Side-chain requirements of a minibinder against an archaeal Sm domain-containing protein

The target, an Sm domain-containing protein from Archaea, had the sequence: MERRNYQQGRPNRPIDYLKNSINKVILIKVKRNRLFRGMLMGFDEHLNLYLEGTSQLFEYMDEDGAIKEEHEDLGNIVVRGDNVIFVNLH

The starting design, a minibinder of 87 residues, had the sequence: SNFENNPFFFLYLRLYVLVETLGEKIGELSAEDMFNAFKDLMEENKEDYGIEEEAKEAIEEVREEGGDDPEAIIEAIDEYAEEVAAQ

Predicted complex (target, then binder):
């Protein structure tokens, strides 16, 4: 089994950017305009994303026209890859 | 690098996975099957990414460049994926 020798430097392939985000908090937009924030713990060959400490974020405009953000804690979830629209990797 | 913050990054990931999967299935899938897999991916994502016209053009280009040759179809898809990554 290969170990750290297998990694030869900075990411060159798009999948490597996702691999390098494991154990980091990411932001995920999915279908139906839902937005999640959570720690990426892994992913599989279908790009299903395994998240821990996950919140769903809600933005709405209050009666004064101001944009408000609320969130709901979801804990540990799996987001189906076919529902992901974009991710923001930090 | 800001590549990982590109709003099309995950579309590129889907295309990357598609290209790898189709490459593993040379000899198992026909050129038509491969083209339809690409077309389906683009149709499923075009509205969410706001790329309806680009998707139509990409589908037409892959069909034209790929013809009935599975390897040519895969190469055409990969070229489009690289264009997405350059966004």
């Amino acid at each position: 089994m290969e170990r750290r020798n297998y990694q030869q430097g900075r990411p060159n392939r798009p999948i490597d950017y996702l691999k390098n985000s494991i154990n980091k908090v990411i932001l995920i937009k999915v279908k139906r305009n839902r937005l999640f924030r959570g720690m990426l713990m892994g992913f599989d060959e279908h790009l299903n994303l395994y998240l821990e400490g996950t919140s769903q974020l809600f933005e709405y405009m209050d009666e004064d026209g101001a944009i408000k953000e609320e969130h709901e804690d979801l804990g540990n979830i799996v987001v189906r890859g076919d529902n992901v629209i974009f991710v923001n990797l930090h | 690098s800001n590549f990982e913050n590109n709003p099309f990054f995950f579309l590129y990931l889907r295309l990357y996975v598609l290209v790898e999967t189709l490459g593993e299935k040379i000899g198992e899938l026909s050129a038509e099957d491969m083209f339809n897999a690409f077309k389906d991916l683009m149709e499923e994502n075009k509205e969410d990414y706001g790329i309806e016209e680009e998707a139509k053009e990409a589908i037409e280009e892959v069909r034209e460049e790929g013809g009935d040759d599975p390897e040519a179809i895969i190469e055409a898809i990969d070229e489009y994926a690289e264009e997405v990554a350059a966004q």

The site joined a helical patch of the target (P14, I15, Y17 and L18) to a largely hydrophobic surface formed by L47 and the stretch from V84 to L89. The binder laid helix 1 across both, with its N-terminal loop against target Y17 and helix 2 against target I85. All structures and binding effects described here were computed, and none was observed experimentally. Mutations always refer to the binder, and each variant was built on and compared with the baseline, the best design up to that point.

1. The first variant combined N6A, Y16W and L29F. Y16, in helix 1, had rested on target P14 and I15, while loop residues N6 and L29 had no stable contact. The variant was predicted to bind more avidly than the start and became the baseline. W16 kept the old contacts and reached target R13, whereas A6 and F29 stayed clear. Binder N5 met target N88, E20 formed a salt bridge with target R3, and L13 exchanged target L18 for L47. The broader indole ring plausibly helped, although it was not tested alone.

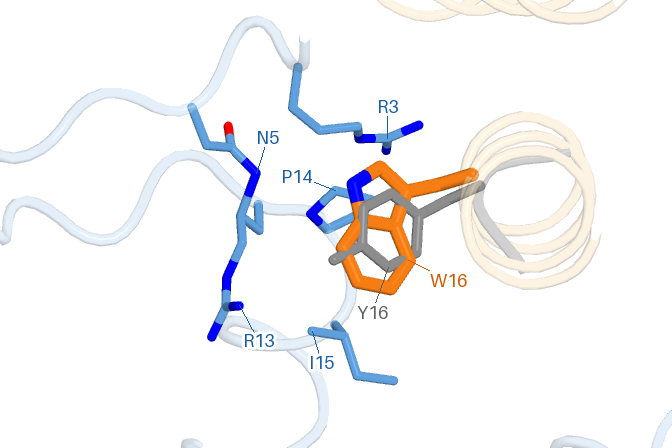
Y16W near target R13, P14 and I15, with the old side chain gray, the new one orange and target residues blue. Here and below, any dashes link polar atoms that lie close in one sampled model; the discussion ignores those that don't recur across predictions.

2. N5P, E20Y and D78I were introduced together. Binder N5 had lain against target N88 and hydrogen-bonded to the L89 backbone, while E20 (helix 1) and D78 (helix 4) both formed salt bridges with target R3. In their presence, predicted binding appeared greatly diminished, and the baseline stood. No reliable pose emerged. The loss of both acids may have mattered, as may proline's inability to donate a hydrogen bond.

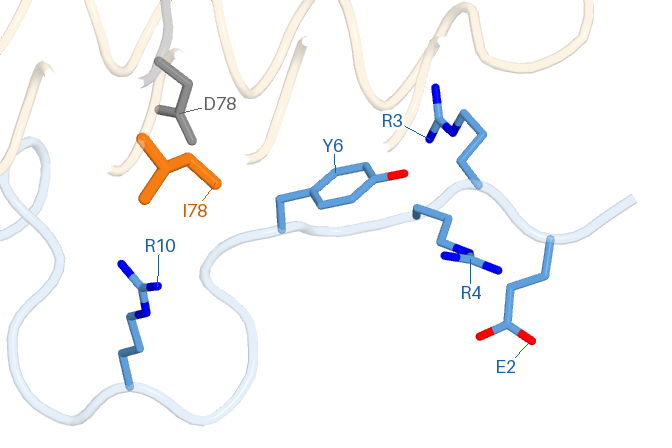
D78I with target R3, R4, Y6 and R10.

3. The next variant carried Y12K, E20M, D78A and E82L. Y12, in helix 1, had leaned on target P14, E20 and D78 had paired with target R3, and E82, in helix 4, had touched target R4. With these in place, the target was predicted to be engaged far worse, and the variant was discarded. Its placement was uncertain. Removing three acids and adding a lysine probably suited the target's arginine-rich N-terminus poorly.

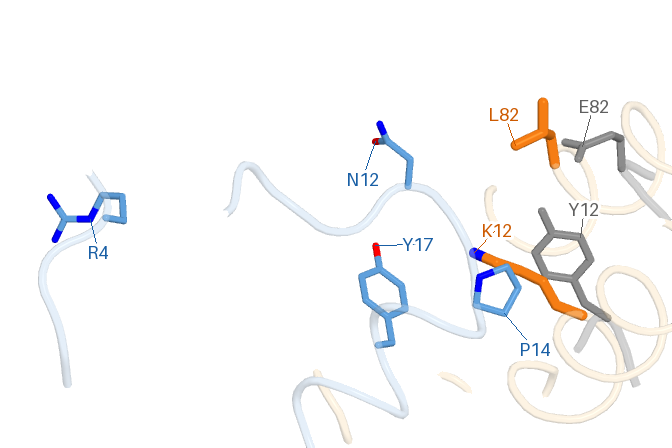
Y12K and E82L with target R4, N12, P14 and Y17.

4. F10M, R14K and G23I all fell in helix 1. F10 had contacted target L47, V84 and V87, R14 had hydrogen-bonded to the backbone of target G81 and V84, and G23 had no regular partner. When they were introduced, modelled binding improved, and this variant became the baseline. The pose shifted: M10 lay along target V84, I85, F86 and V87, K14 kept the bond to V84, and I23 reached target Y6. Binder D48 gained a salt bridge with target K31, while E20 lost its bridge to R3. Flexible methionine may have followed the strand better than a rigid ring, and isoleucine offered a nonpolar surface that glycine lacked, but their contributions could not be separated.

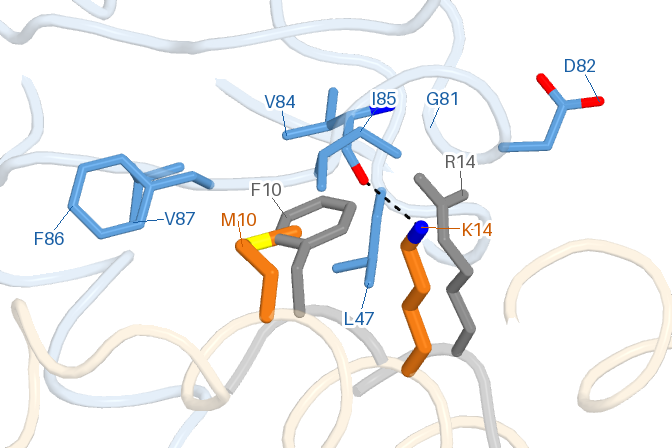
F10M and R14K with target L47, G81 and V84 to V87.

5. F3K, E4Q and E82R altered the N-terminal loop and helix 4. F3 had touched target Y17, E4 had touched Y17 and L89, and E82 now hydrogen-bonded to target N12. The model expected binding to fall, and the baseline was kept. K3 and Q4 retained the loop contacts, but R82 lost the hydrogen bond and only grazed target Y6. That loss, or the added positive charge facing a basic region, may have been responsible.

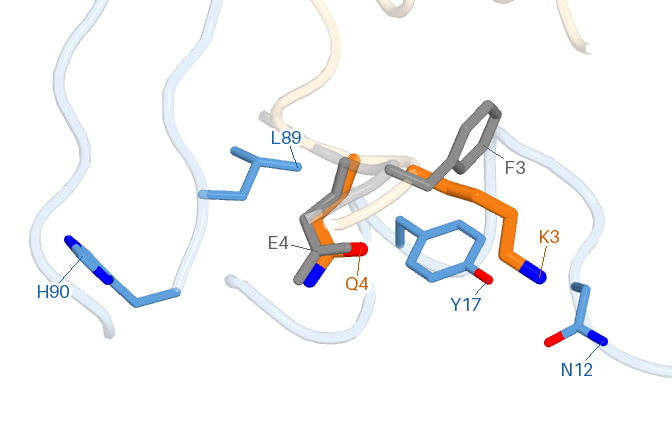
E4Q and F3K with target N12, Y17, L89 and H90.

6. D69I, E71P and E75I replaced acids in and just before helix 4. D69 had no lasting contact, while E71 and E75 only brushed target R3 and R4, respectively. For this variant, predicted binding deteriorated sharply, and it was set aside. The complex could not be modelled with confidence. Such faint contacts hardly explained the result, though lost negative charge or a proline disturbing the helix might have.

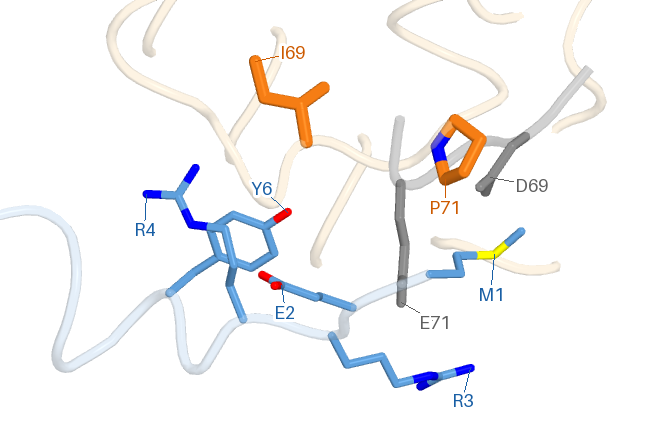
E71P and D69I, laid onto the earlier design's pose, with target M1 to R4 and Y6.

7. N5Y was combined with K14A and W16A. Binder N5 had engaged target N88 and L89, and K14 the target V84 backbone. W16 had covered target R10, R13, P14 and I15 and hydrogen-bonded to the N12 backbone. The variant was predicted to bind far less avidly than the baseline and was dropped. No dependable pose was found. Alanine could supply neither the lysine's hydrogen bond nor the indole's surface, and tyrosine may have crowded the loop.

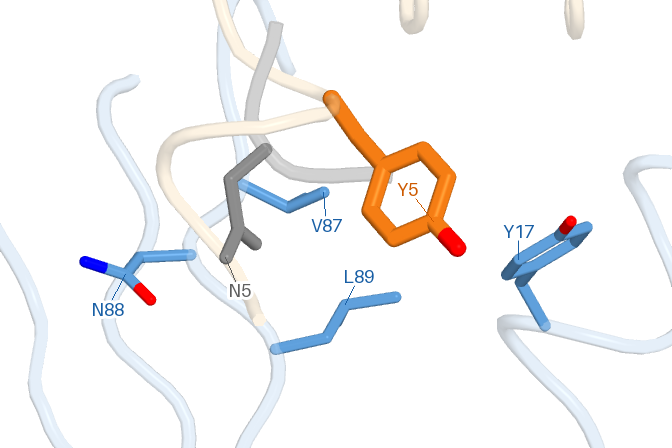
N5Y, laid onto the earlier design's pose, with target Y17, V87, N88 and L89.

8. A6T, F9W and L13I lay in or just before helix 1. A6 had grazed target F86, F9 had sat against target P14, Y17 and V87, and L13 against target P14, I15 and L47. In their presence, computed binding appeared much diminished, leaving the baseline in place. The binding mode was unresolved. Since all three mutations preserved substantial nonpolar character, the result suggested that this central patch was sensitive to size and branching.

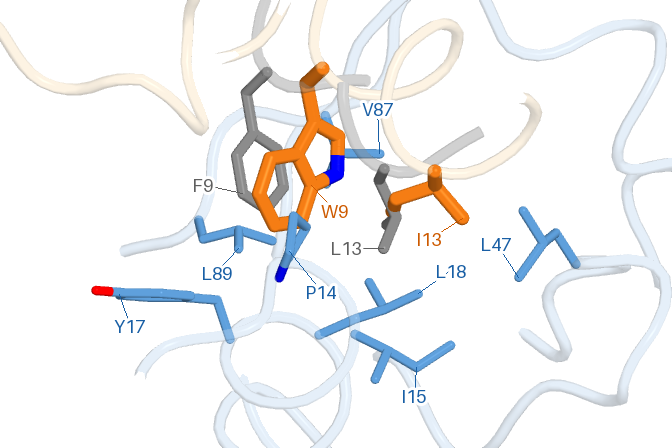
F9W and L13I with target P14, I15, Y17, L47 and V87.

9. F9W was next paired with F3V and I26D. F9 had occupied the patch formed by target P14, Y17 and V87, F3 had touched Y17, and I26, in helix 1, had no persistent target contact. With these in place, the modelled target was engaged far worse, and the variant was not kept. Its position could not be established. Both F9W variants thus fared badly, consistent with too bulky a ring, although burying an aspartate at position 26 was another possible cause.

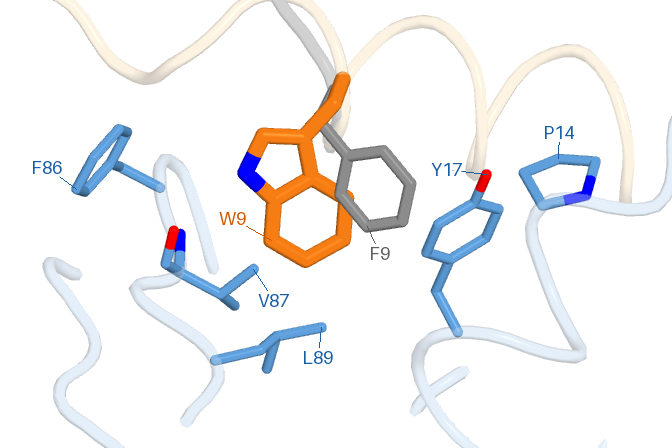
F9W, laid onto the earlier design's pose, with target P14, Y17, F86, V87 and L89.

10. M10F, W16D, V19I and I23E ran along helix 1. M10 had followed target V84 to V87, W16 had spanned target R10 and N12 to I15, V19 had touched R10, and I23 had met target Y6. When they were introduced, predicted binding weakened greatly, and the baseline remained. F10 returned to target L47, V84 and V87, L13 lost L47, and D16, I19 and E23 held no stable contacts. A new salt bridge between E20 and target R13 apparently could not offset the lost packing.

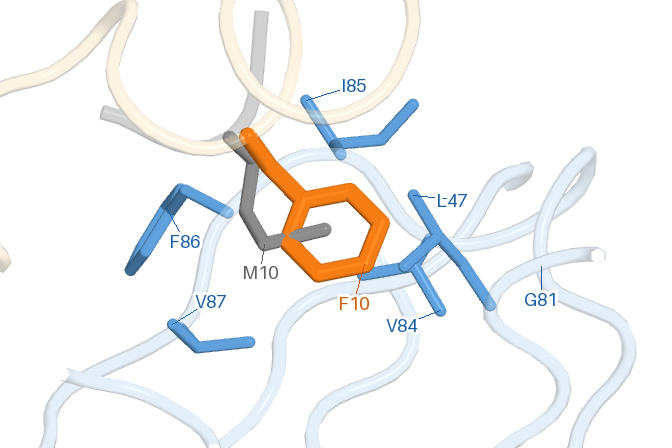
M10F with target L47, G81 and V84 to V87.

11. E4Y, M10F, W16Y and I23E changed the loop residue against target Y17 and L89, the methionine on target V84 to V87, the tryptophan over target R10 and N12 to I15, and the isoleucine on target Y6. The model expected binding to fall steeply, and the variant was rejected. Y4 only skimmed L89, Y16 retained just R13 and I15, and E23 made no steady contact. F10 again took target L47 while L13 lost it, suggesting that the two competed for that residue in this setting.

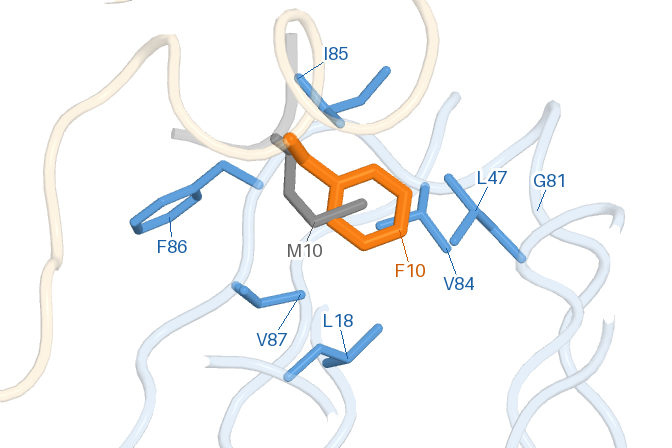
M10F with target L18, L47 and V84 to V87.

12. L13Q, E20D and E82S followed. L13 had nestled among target P14, I15 and L47, E20 now formed a salt bridge with target R10, and E82 hydrogen-bonded to target N12. Binding probably deteriorated greatly, according to the model, so none was adopted. No trustworthy arrangement was obtained. Glutamine would have put a polar amide into a hydrophobic patch, and the shorter aspartate and serine may have fallen short of their partners.

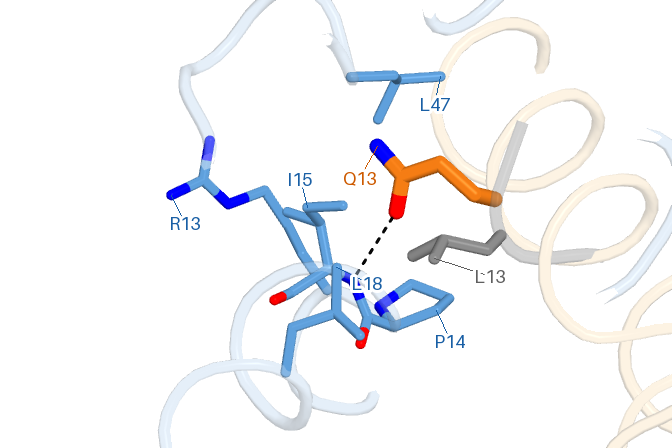
L13Q with target P14, I15, L18 and L47.

13. This variant carried M10I, D48E, E71Q and E82D. M10 had lain along target V84 to V87, and D48, in helix 2, had paired with target K31 and touched I85. E71 had brushed target R3, and E82 had bonded to target N12. It was predicted to bind far less avidly, and the baseline was retained. I10 kept the strand contacts, but F9 lost target V87. E48 touched K31 and I85 without the salt bridge, and Q71 and D82 disengaged. Side-chain length seemed to matter even where charge was conserved.

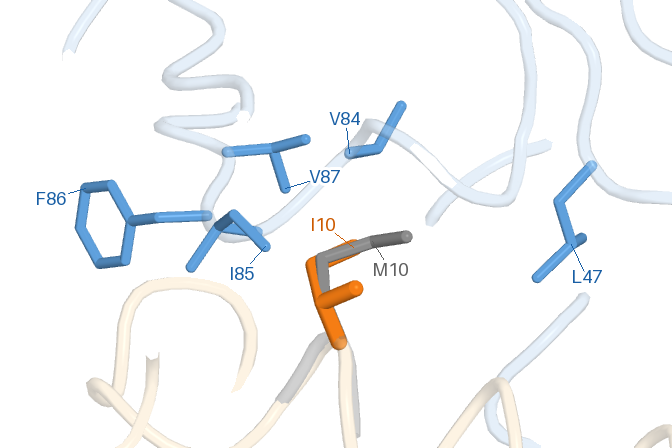
M10I with target L47 and V84 to V87.

14. E4Y, W16Y and V19I were tested together. E4 had touched target Y17 and L89, W16 had covered target R10 and N12 to I15, and V19 had rested on R10. In their presence, modelled binding appeared strongly diminished, and they were not carried forward. Y4 merely grazed target V87 to L89, I19 moved to target R4, and F9 gained L89. Y16 hydrogen-bonded to R13 and touched I15 but lost R10, N12 and P14, suggesting that tyrosine could not match the indole's reach.

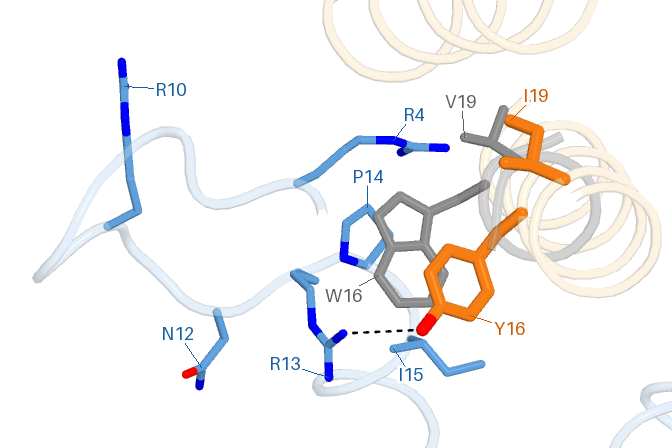
W16Y and V19I with target R4, R10 and N12 to I15.

15. A37E (helix 2), K56E (helix 3), and I73M and A86Q (helix 4) changed residues with no stable target contact. With these in place, the target was predicted to be engaged better, and the variant became the baseline. The new residues also stayed off the interface, so contacts did not explain the gain. A more negative charge or better packing within the binder may have contributed.

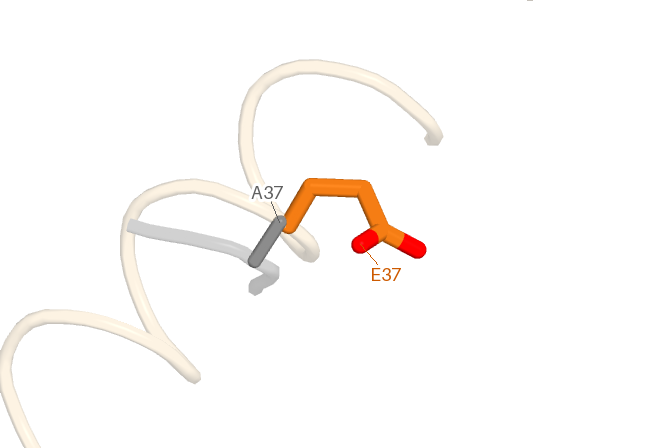
A37E, with no target residue close enough to be drawn.

16. W16Y, I23E and E24K all lay in helix 1. W16 had packed and hydrogen-bonded across target R10 and N12 to I15, I23 had touched target Y6, and E24 had no regular partner. When they were introduced, computed binding weakened markedly, and the baseline stood. The pose shifted, Y16 kept only I15, and neither E23 nor K24 engaged. Binder V19 and E20 lost target R10, I74 lost target Y6, and binder E44 approached the like-charged target D82. W16 and I23 may therefore have helped hold the target's N-terminal segment against neighbouring residues.

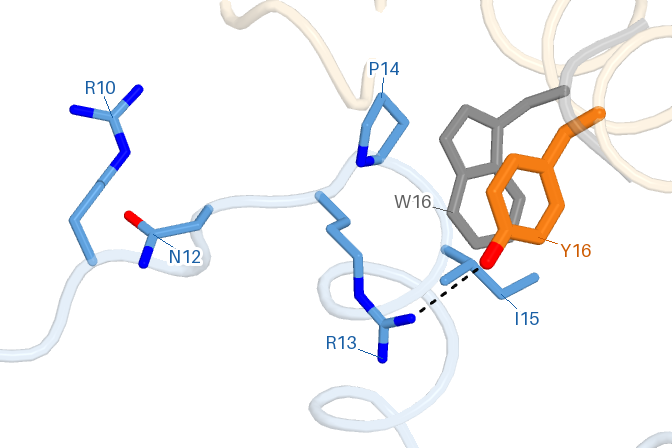
W16Y with target R10 and N12 to I15.

17. K14F, V17D and I74Y replaced the lysine bonded to the target V84 backbone, the helix 1 valine on target L47, and the helix 4 isoleucine on target Y6. The model expected binding to fall sharply, and the variant was discarded. It yielded no credible pose. Phenylalanine had no side-chain hydrogen-bond donor, and aspartate would have brought a charge against a leucine, either of which could have been costly.

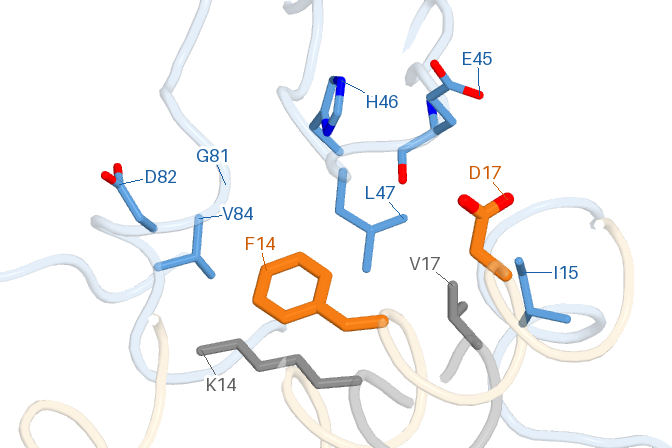
K14F and V17D with target L47, G81, D82 and V84.

18. T21S and G27K, in helix 1, were combined with F35L, in helix 2. None of the original residues touched the target consistently. Predicted binding probably persisted about unchanged, and the baseline was kept. The replacements likewise made no lasting contact, which presumably explained the tolerance.

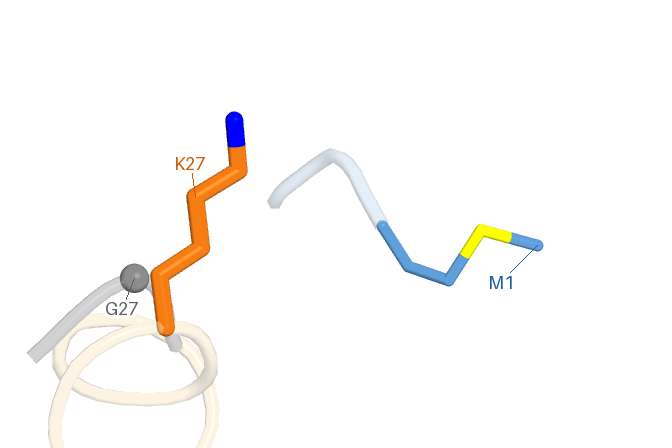
G27K with target M1.

19. T21S, E24K and G27K also altered helix 1 positions without a steady target partner. The variant was predicted to bind about as well as the baseline and did not replace it. The new side chains remained unengaged. Added positive charge thus seemed tolerable here, and the loss in variant 16 more likely arose from W16Y, I23E or both.

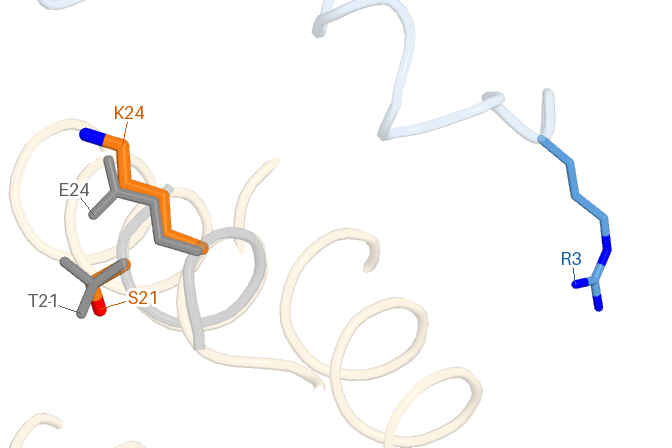
E24K and T21S with target R3.

The best design overall was variant 15, which also carried the mutations of variants 1 and 4. Its interface was modelled with confidence, and it was predicted to bind far better than the start. Its sequence was: SNFENAPFFMLYLKLWVLVETLIEKIGEFSAEDMFNEFKDLMEENKEDYGIEEEAEEAIEEVREEGGDDPEAMIEAIDEYAEEVAQQ

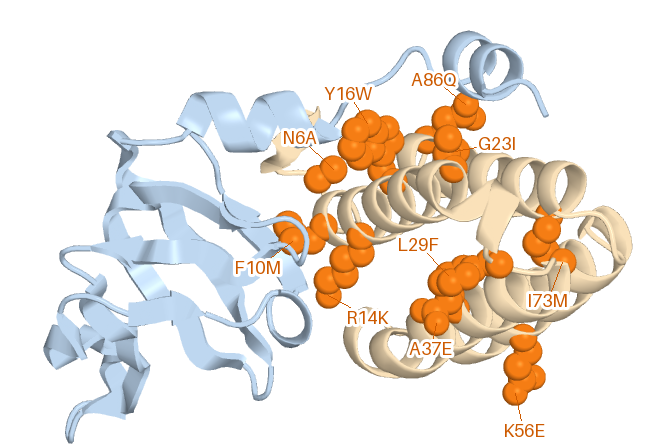
The final complex, with the target pale blue, the binder pale orange and side chains that differ from the start as orange spheres.

Although mutations were never tested singly, the predictions favored a closely fitted hydrophobic face on helix 1. Binder F9, Y12, L13 and V17 covered target P14, I15, Y17, L47 and V87, while a flexible methionine at position 10 followed target V84 to V87. A tryptophan at position 16 spanned target R10 and N12 to I15, and nonpolar I23 and I74 met target Y6. Around this core, the favored design offered hydrogen bonds to the target backbone, from N5 to L89, K14 to V84 and Y49 to I85. It also placed acids of suitable length, with binder E20 and D78 at target R10, D48 at target K31 and E82 at target N12.

The predictions disfavored variants with a smaller residue at position 16, a bulkier ring at 9, or polar side chains at 13, 17 or 23, as well as those that removed or resized the interfacial acids. Positions 21, 24, 27 and 35 tolerated the changes tried, and the best design also carried acidic surface changes away from the interface.